Target: xylose isomerase from Stappiaceae: MQDIISIQLYSLRDYGNLARQLETLASIGFNHVETIGSHLANAAETRSLLDQHGMTAPSGHVGLADLRERFDWVADQAAAIGISQLYMPAVPPGEREGMPADYWRKLGVELGEMAVRLKSRNIDLGYHNHHWELFPCADGAIPFDLLIEASAGSPLTIEADLAWLVRGGADPLAWMAKHKDRLSAIHVKDIAPQGENLDEDGWANVGAGTLDWPALHEAARSHGVRLMVLEHDKPADAAAFARQSYAYLTGLSGEAAKTSRSA
Starting binder, a nanobody: QVQLVESGGGLVQAGGSLRLSCAASGSISSINEMGWYRQAPGKQRDFLAVIFIGGSTSYADSVKGRFTISRDNAKNTAYLQMNSLKVEDTAVYYCAAFSESSPPGLYWGQGTQVTVSS

Folding the sequences together gives this model.
């Protein structure tokens, strides 16, 4: 099965408007994008622009407040765009660090219940991590583990951000193996060598950083992941990021296709 | 192994301004992000602002427009400029830093008291 190579549009937030962003991504060769909340809020326009460029949005990010307060509206907007996988990427900033273990258990239960409800709308709901989910609670429990455990038995999935796992002190290969039954997508990001790309928050274009993406890509595929979403949180040149990272990831996907046919 | 020292707290009249500093020292080969939090008596610690090494920022809604976070990477120091202070801003203000050093982790300062009088 071929990889679905996508890009998180947050990476291009400072690169013109949505029409300009999609025009550029189409010229590079992208067929898929991942939306953000502003696109979800403007579903008809977002869908029209995607259609104009022959592109789709298999996934989108959605805020926790919208899921809680405007659940049916979220489902309607996602369906209008054609999103089949929604990911909740961040708790509110005041709830990231220093929360008790019970906070994360309750969140896992809540998101698991929302995942059941969204499944009836033909939408999969998942969680997208950063690094803060790896900072131990006062009792030593790991927020991410608590959320995953508390959502057990629900259809809640994970879009694993492997670079954020690294920044949080986790081994992304071990993490993926441990949670493989929950994985539905990964974010493909890279980290510059220490002290480099400081104007870009230490991020790098994919393939130009320190992460072993050949190994990470193969591991994700071995666990059944096919949705591969490129991201850079602060690219100095968003178009160059998209072009370089697309070329790198398509190279990895091409090698995996040859290996699968040869095996 | 990372140590954080806050300074610049004190007593200020409502409507006034204060500038807090947080200097990091110790094993600080790379501090990826620094942030400010506060805790009023009997309340939970509240997030205020965070700044990444490249200058990206995020703010709590309660302080957006009034507080500005900045950093000096050469000094491993973050600043919180607090304007239009209100009595409800009275709290102990804590600096936090995420270090990518071994072990990676979140480090906290001792706190500095800010008291806003009416």

Every structure here, and the direction of every binding change, is computed; none of it has been confirmed by measurement. Residues are numbered sequentially along each chain as shown, not by an antibody scheme.

The first variant carries N32Y, in CDR1. For this replacement, the model expects binding to rise, and N32Y joins the running best. In the starting design, the binder's N32 hydrogen-bonds to the target's R167. Y32 instead lies against W164, R167 and D201, and its side chain hydrogen-bonds to the backbone of D201 and to W203. A likely reason is size: the large aromatic side chain covers more of this patch than asparagine can, while its hydroxyl keeps some polar character.

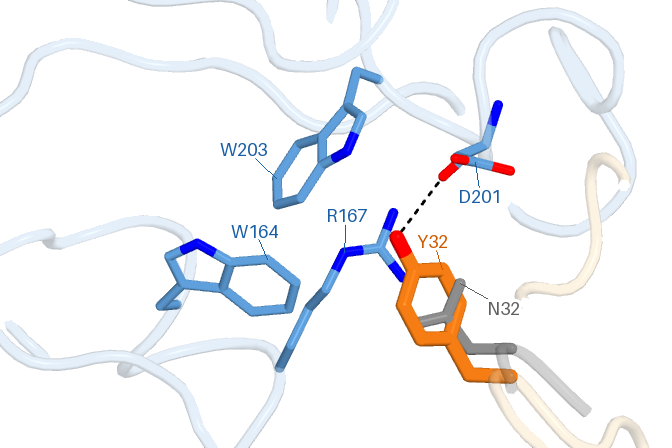
Close-up of N32Y, with the old side chain in gray, the new one in orange and the target's W164, R167, D201 and W203 in blue. Here and below, any dashes link polar atoms that lie close in one sampled model; only those that persist from model to model count as bonds in the text.

The next variant tests F98Q, in CDR3. Swapped into the running best, the F98Q change is predicted to impair binding to the target, so F98 stays. F98 sits against the target's H131, F135 and R167, a mostly aromatic surface. With Q98 the model does not settle on a placement it trusts, so there are no new contacts to compare. Glutamine is polar and has no ring, which probably makes it a poor substitute beside H131 and F135.

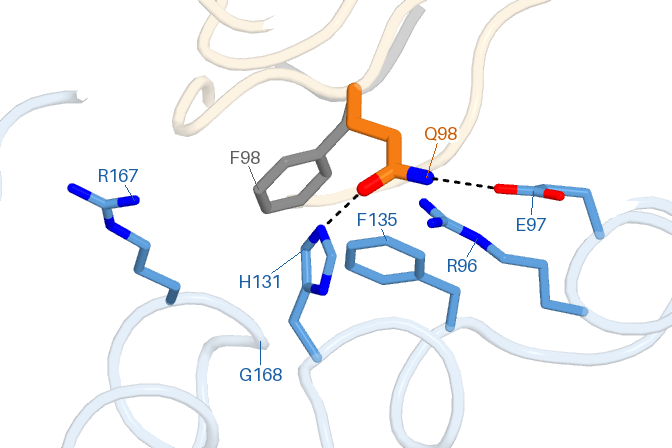
Close-up of F98Q with the target's R96, E97, H131, F135, R167 and G168.

F52G comes next, in CDR2. Our model estimates that F52G strongly diminishes binding, and the running best keeps F52. The phenylalanine rests against the target's D201. Glycine has no side chain to put there, and the model again finds no placement it can rely on. The loss of the whole ring is the plainest explanation, though glycine also makes the loop more flexible, and the contacts cannot separate the two effects.

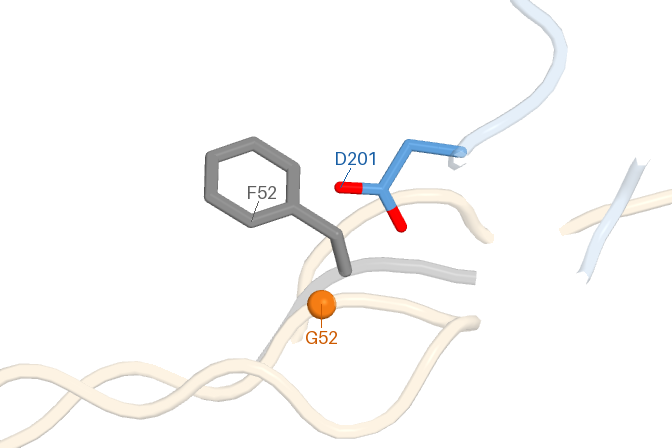
Close-up of F52G with the target's D201.

The next variant is L106Y, late in CDR3. Introducing L106Y into the binder is predicted to increase its affinity for the target by a large margin, and the replacement is carried forward. L106 lies against the target's E97 and F135. Y106 keeps both contacts and adds a hydrogen bond to E97; nearby, the binder's P104 now also touches the target's G168. Tyrosine plausibly suits this spot because it offers a ring to F135 and a polar group to E97, where leucine offers only greasy bulk.

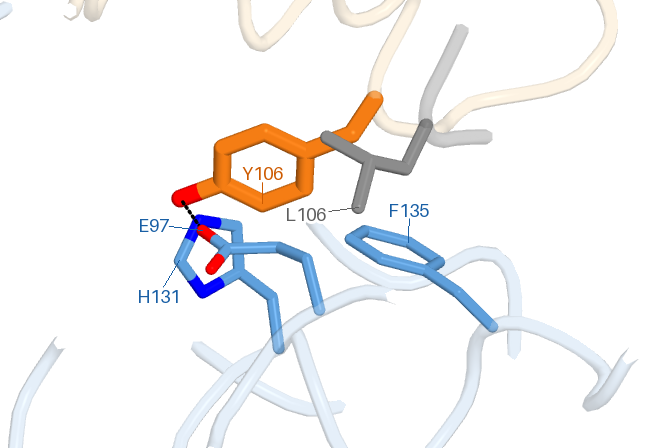
Close-up of L106Y with the target's E97, H131 and F135.

P104R follows, also in CDR3. Relative to the running best, P104R is likely neutral for binding the target by the model's reckoning, and P104 is kept. The proline rests on the target's G168; the arginine only grazes F135 and P136. Elsewhere the binder's Y37 loses its hydrogen bond to E97, and E100 gives up its salt bridge and its packing with R167, lying against Q194 instead. Losses like these would normally lead one to expect a drop in predicted binding, so the contacts do not explain the even result.

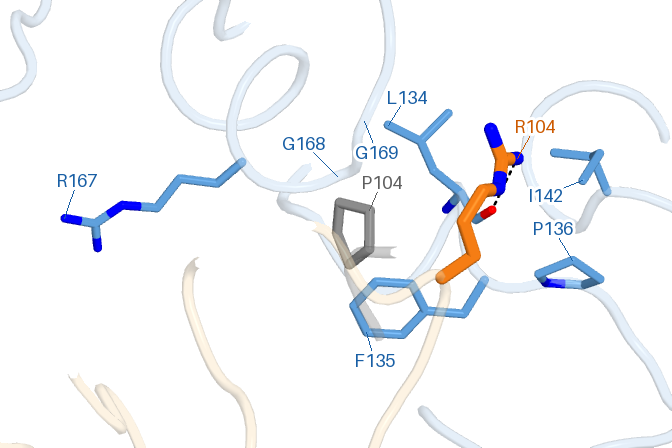
Close-up of P104R with the target's L134, F135, P136, I142, R167, G168 and G169.

F98Q is now tried again, this time with Y106 in place. For F98Q in this background, the model expects binding to fall sharply, and F98 stays. The phenylalanine still fills the space against the target's H131, F135 and R167, and glutamine once more leaves the model without a trustworthy placement. As before, the likely problem is a polar, ringless side chain where the surroundings favor an aromatic one. The tyrosine at 106 does not make up for it.

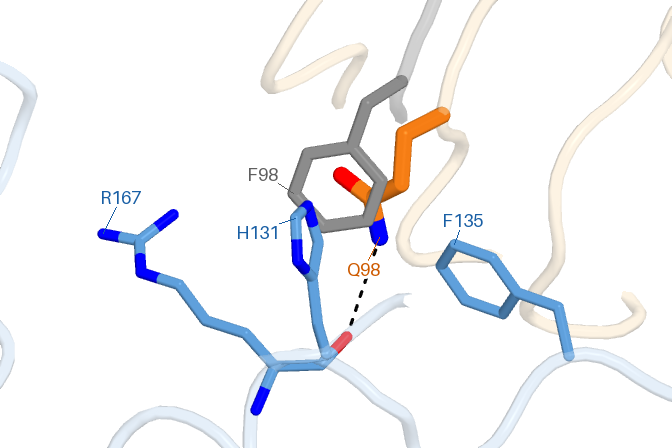
Close-up of F98Q, in the background with Y32 and Y106, with the target's H131, F135 and R167.

The next variant returns to CDR1 with Y32D. Swapped into the running best, the Y32D change is predicted to impair binding to the target severely, so Y32 stays. The tyrosine lies against the target's R167 and D201. D32 holds no lasting contact with the target, although the binder's P104 picks up G169. Aspartate is much smaller than tyrosine, and its negative charge is probably unwelcome near D201; being close to R167 does not rescue it.

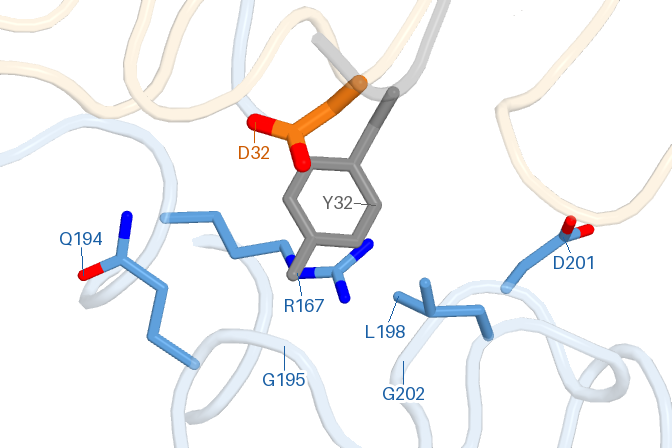
Close-up of Y32D with the target's R167, Q194, G195, L198, D201 and G202.

In CDR2, the next variant makes the replacement S56D. Our model estimates that S56D boosts binding, and it enters the running best. S56 only brushes the target's K234. D56 forms salt bridges with both R13 and K234 and rests against K234. There are costs: D56 sits close to the like-charged D201, and the backbone of the binder's G54 loses its hydrogen bond to K234. The likely reading is that attraction to two positive residues outweighs both.

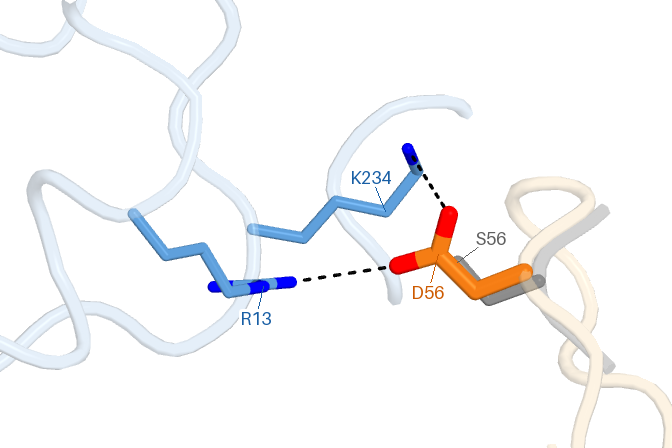
Close-up of S56D with the target's R13 and K234.

Beside it in CDR2, G55A is tried next. Introducing G55A into the binder is predicted to leave its affinity for the target unchanged, and G55 is retained. Neither the glycine nor the alanine keeps any contact with the target. A single added methyl group that faces no target residue would be expected to matter little, which fits the result.

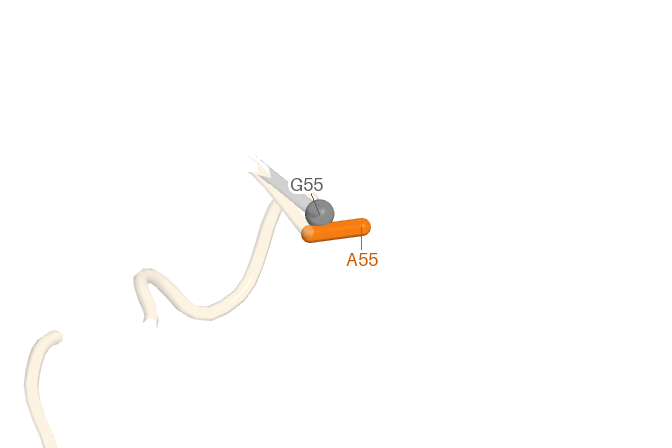
Close-up of G55A, where no target residue is close enough to be drawn.

I53K comes next, still in CDR2. Relative to the running best, I53K is likely very detrimental to binding the target, according to the model, and I53 stays. The isoleucine nestles against the target's L198 and D201. With K53 the model gives no dependable placement. Lysine might have been attracted to D201, but it would also bring a charge to the greasy side chain of L198, and that mismatch is a plausible reason for the drop.

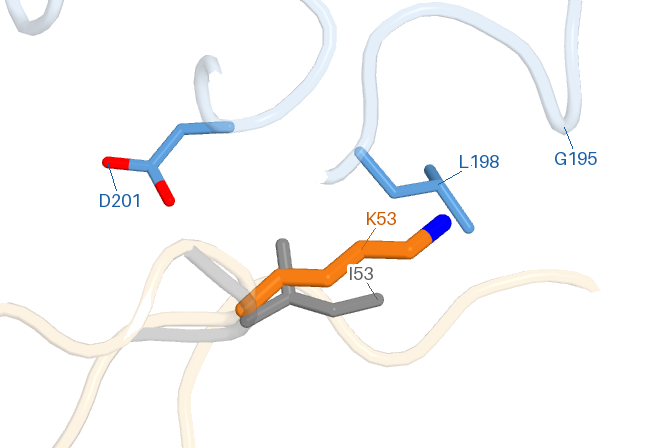
Close-up of I53K, the variant laid onto the earlier design's pose, with the target's G195, L198 and D201.

The next variant is S29T, in CDR1. For S29T, the model expects binding to hold, and S29 is kept. The serine has only a glancing contact with the target's Q194, while the threonine settles against it more fully, and the binder's Y106 gains a hydrogen bond to H131. Serine and threonine are close relatives, so a small effect is unsurprising, but the contacts do not show why these gains bring no predicted benefit.

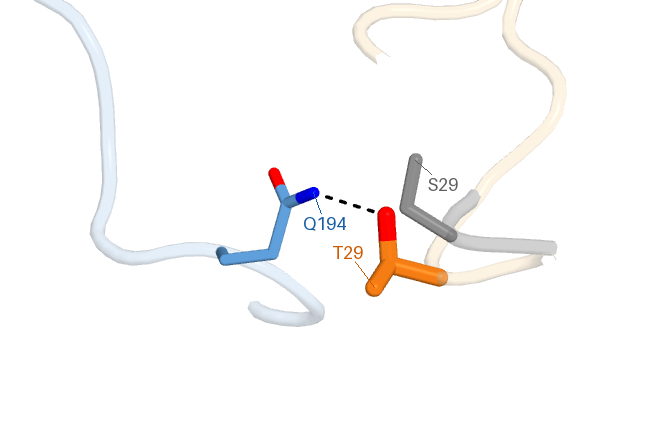
Close-up of S29T with the target's Q194.

Position 52 comes up again with F52H. Swapped into the running best, the F52H change is not predicted to alter binding to the target, and F52 remains. In this background both the phenylalanine and the histidine make only slight contact with the target's D201, and Y106 again gains a hydrogen bond to H131. Histidine keeps an aromatic ring where glycine has nothing, which may be why this replacement is tolerated and F52G is not.

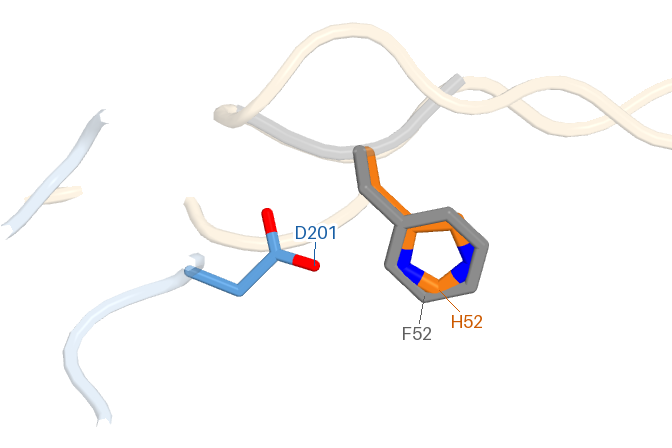
Close-up of F52H with the target's D201.

At the end of CDR3, the next variant tests Y106R. Our model estimates that Y106R diminishes binding, and Y106 stays. The arginine still lies against the target's E97 and F135, and it exchanges the tyrosine's hydrogen bond to E97 for a salt bridge. On charge alone that looks attractive. The likely shortfall is the missing aromatic ring beside F135, though the contacts by themselves do not settle the matter.

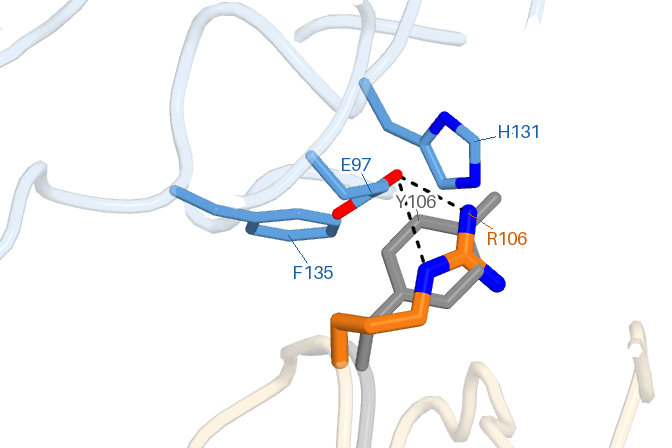
Close-up of Y106R with the target's E97, H131 and F135.

Y32T follows, back in CDR1. Introducing Y32T into the binder is predicted to decrease its affinity for the target greatly, and Y32 stays. The tyrosine's contacts with R167 and D201 vanish, and T32 finds no lasting ones to replace them. Threonine is uncharged, so charge repulsion cannot be the cause here; its small size is the likelier one, and probably contributes to the Y32D result too.

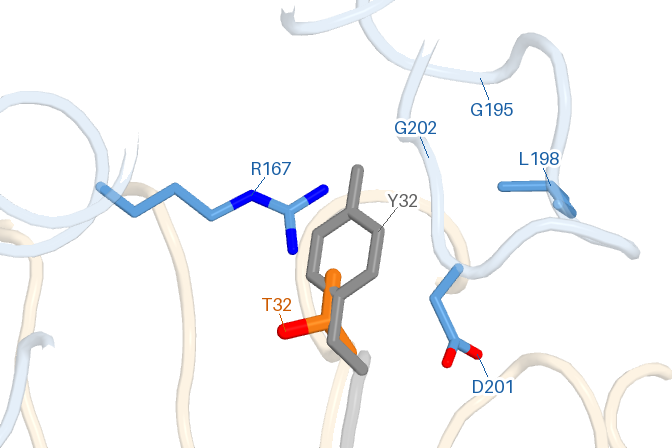
Close-up of Y32T with the target's R167, G195, L198, D201 and G202.

The overall best is therefore the starting nanobody with N32Y/L106Y/S56D, predicted to bind far better than the start: QVQLVESGGGLVQAGGSLRLSCAASGSISSIYEMGWYRQAPGKQRDFLAVIFIGGDTSYADSVKGRFTISRDNAKNTAYLQMNSLKVEDTAVYYCAAFSESSPPGYYWGQGTQVTVSS

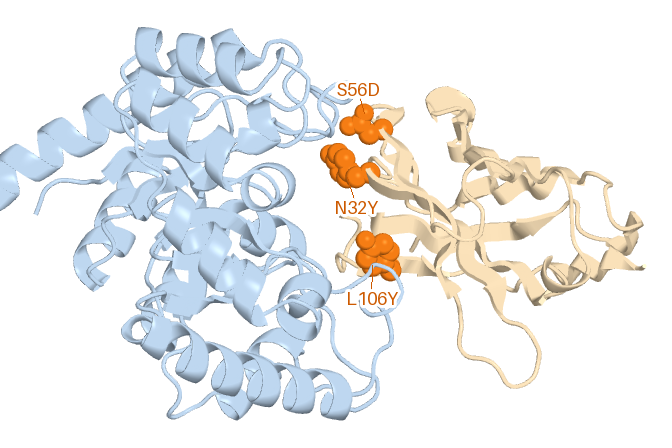
The whole final complex, with the target in pale blue, the binder in pale orange and the side chains that differ from the start as orange spheres.

The predictions favor a binder that meets this target with aromatic side chains in CDR1 and CDR3 and a well-placed negative charge in CDR2. Position 32 wants a tyrosine against R167 and D201; small side chains lose that contact, whether acidic or neutral. Position 98 wants a phenylalanine among H131, F135 and R167, and glutamine fails there in both backgrounds. Position 106 wants a tyrosine, which serves F135 and E97 together; leucine and arginine each reach both residues but are predicted to do less well.

In CDR2, position 56 wants an aspartate to pair with R13 and K234. Position 53 wants a greasy side chain against L198, not a lysine. Position 52 seems to need a ring more than a particular residue, since histidine is tolerated and glycine is not. Positions 29, 55 and 104 look permissive to the single replacements tried. The salt bridge from E100 to R167 is present in the final design, but its worth is uncertain, because P104R loses it at no predicted cost. E33, Y37 and F47 also touch the target, yet no variant replaces them, so their importance remains open.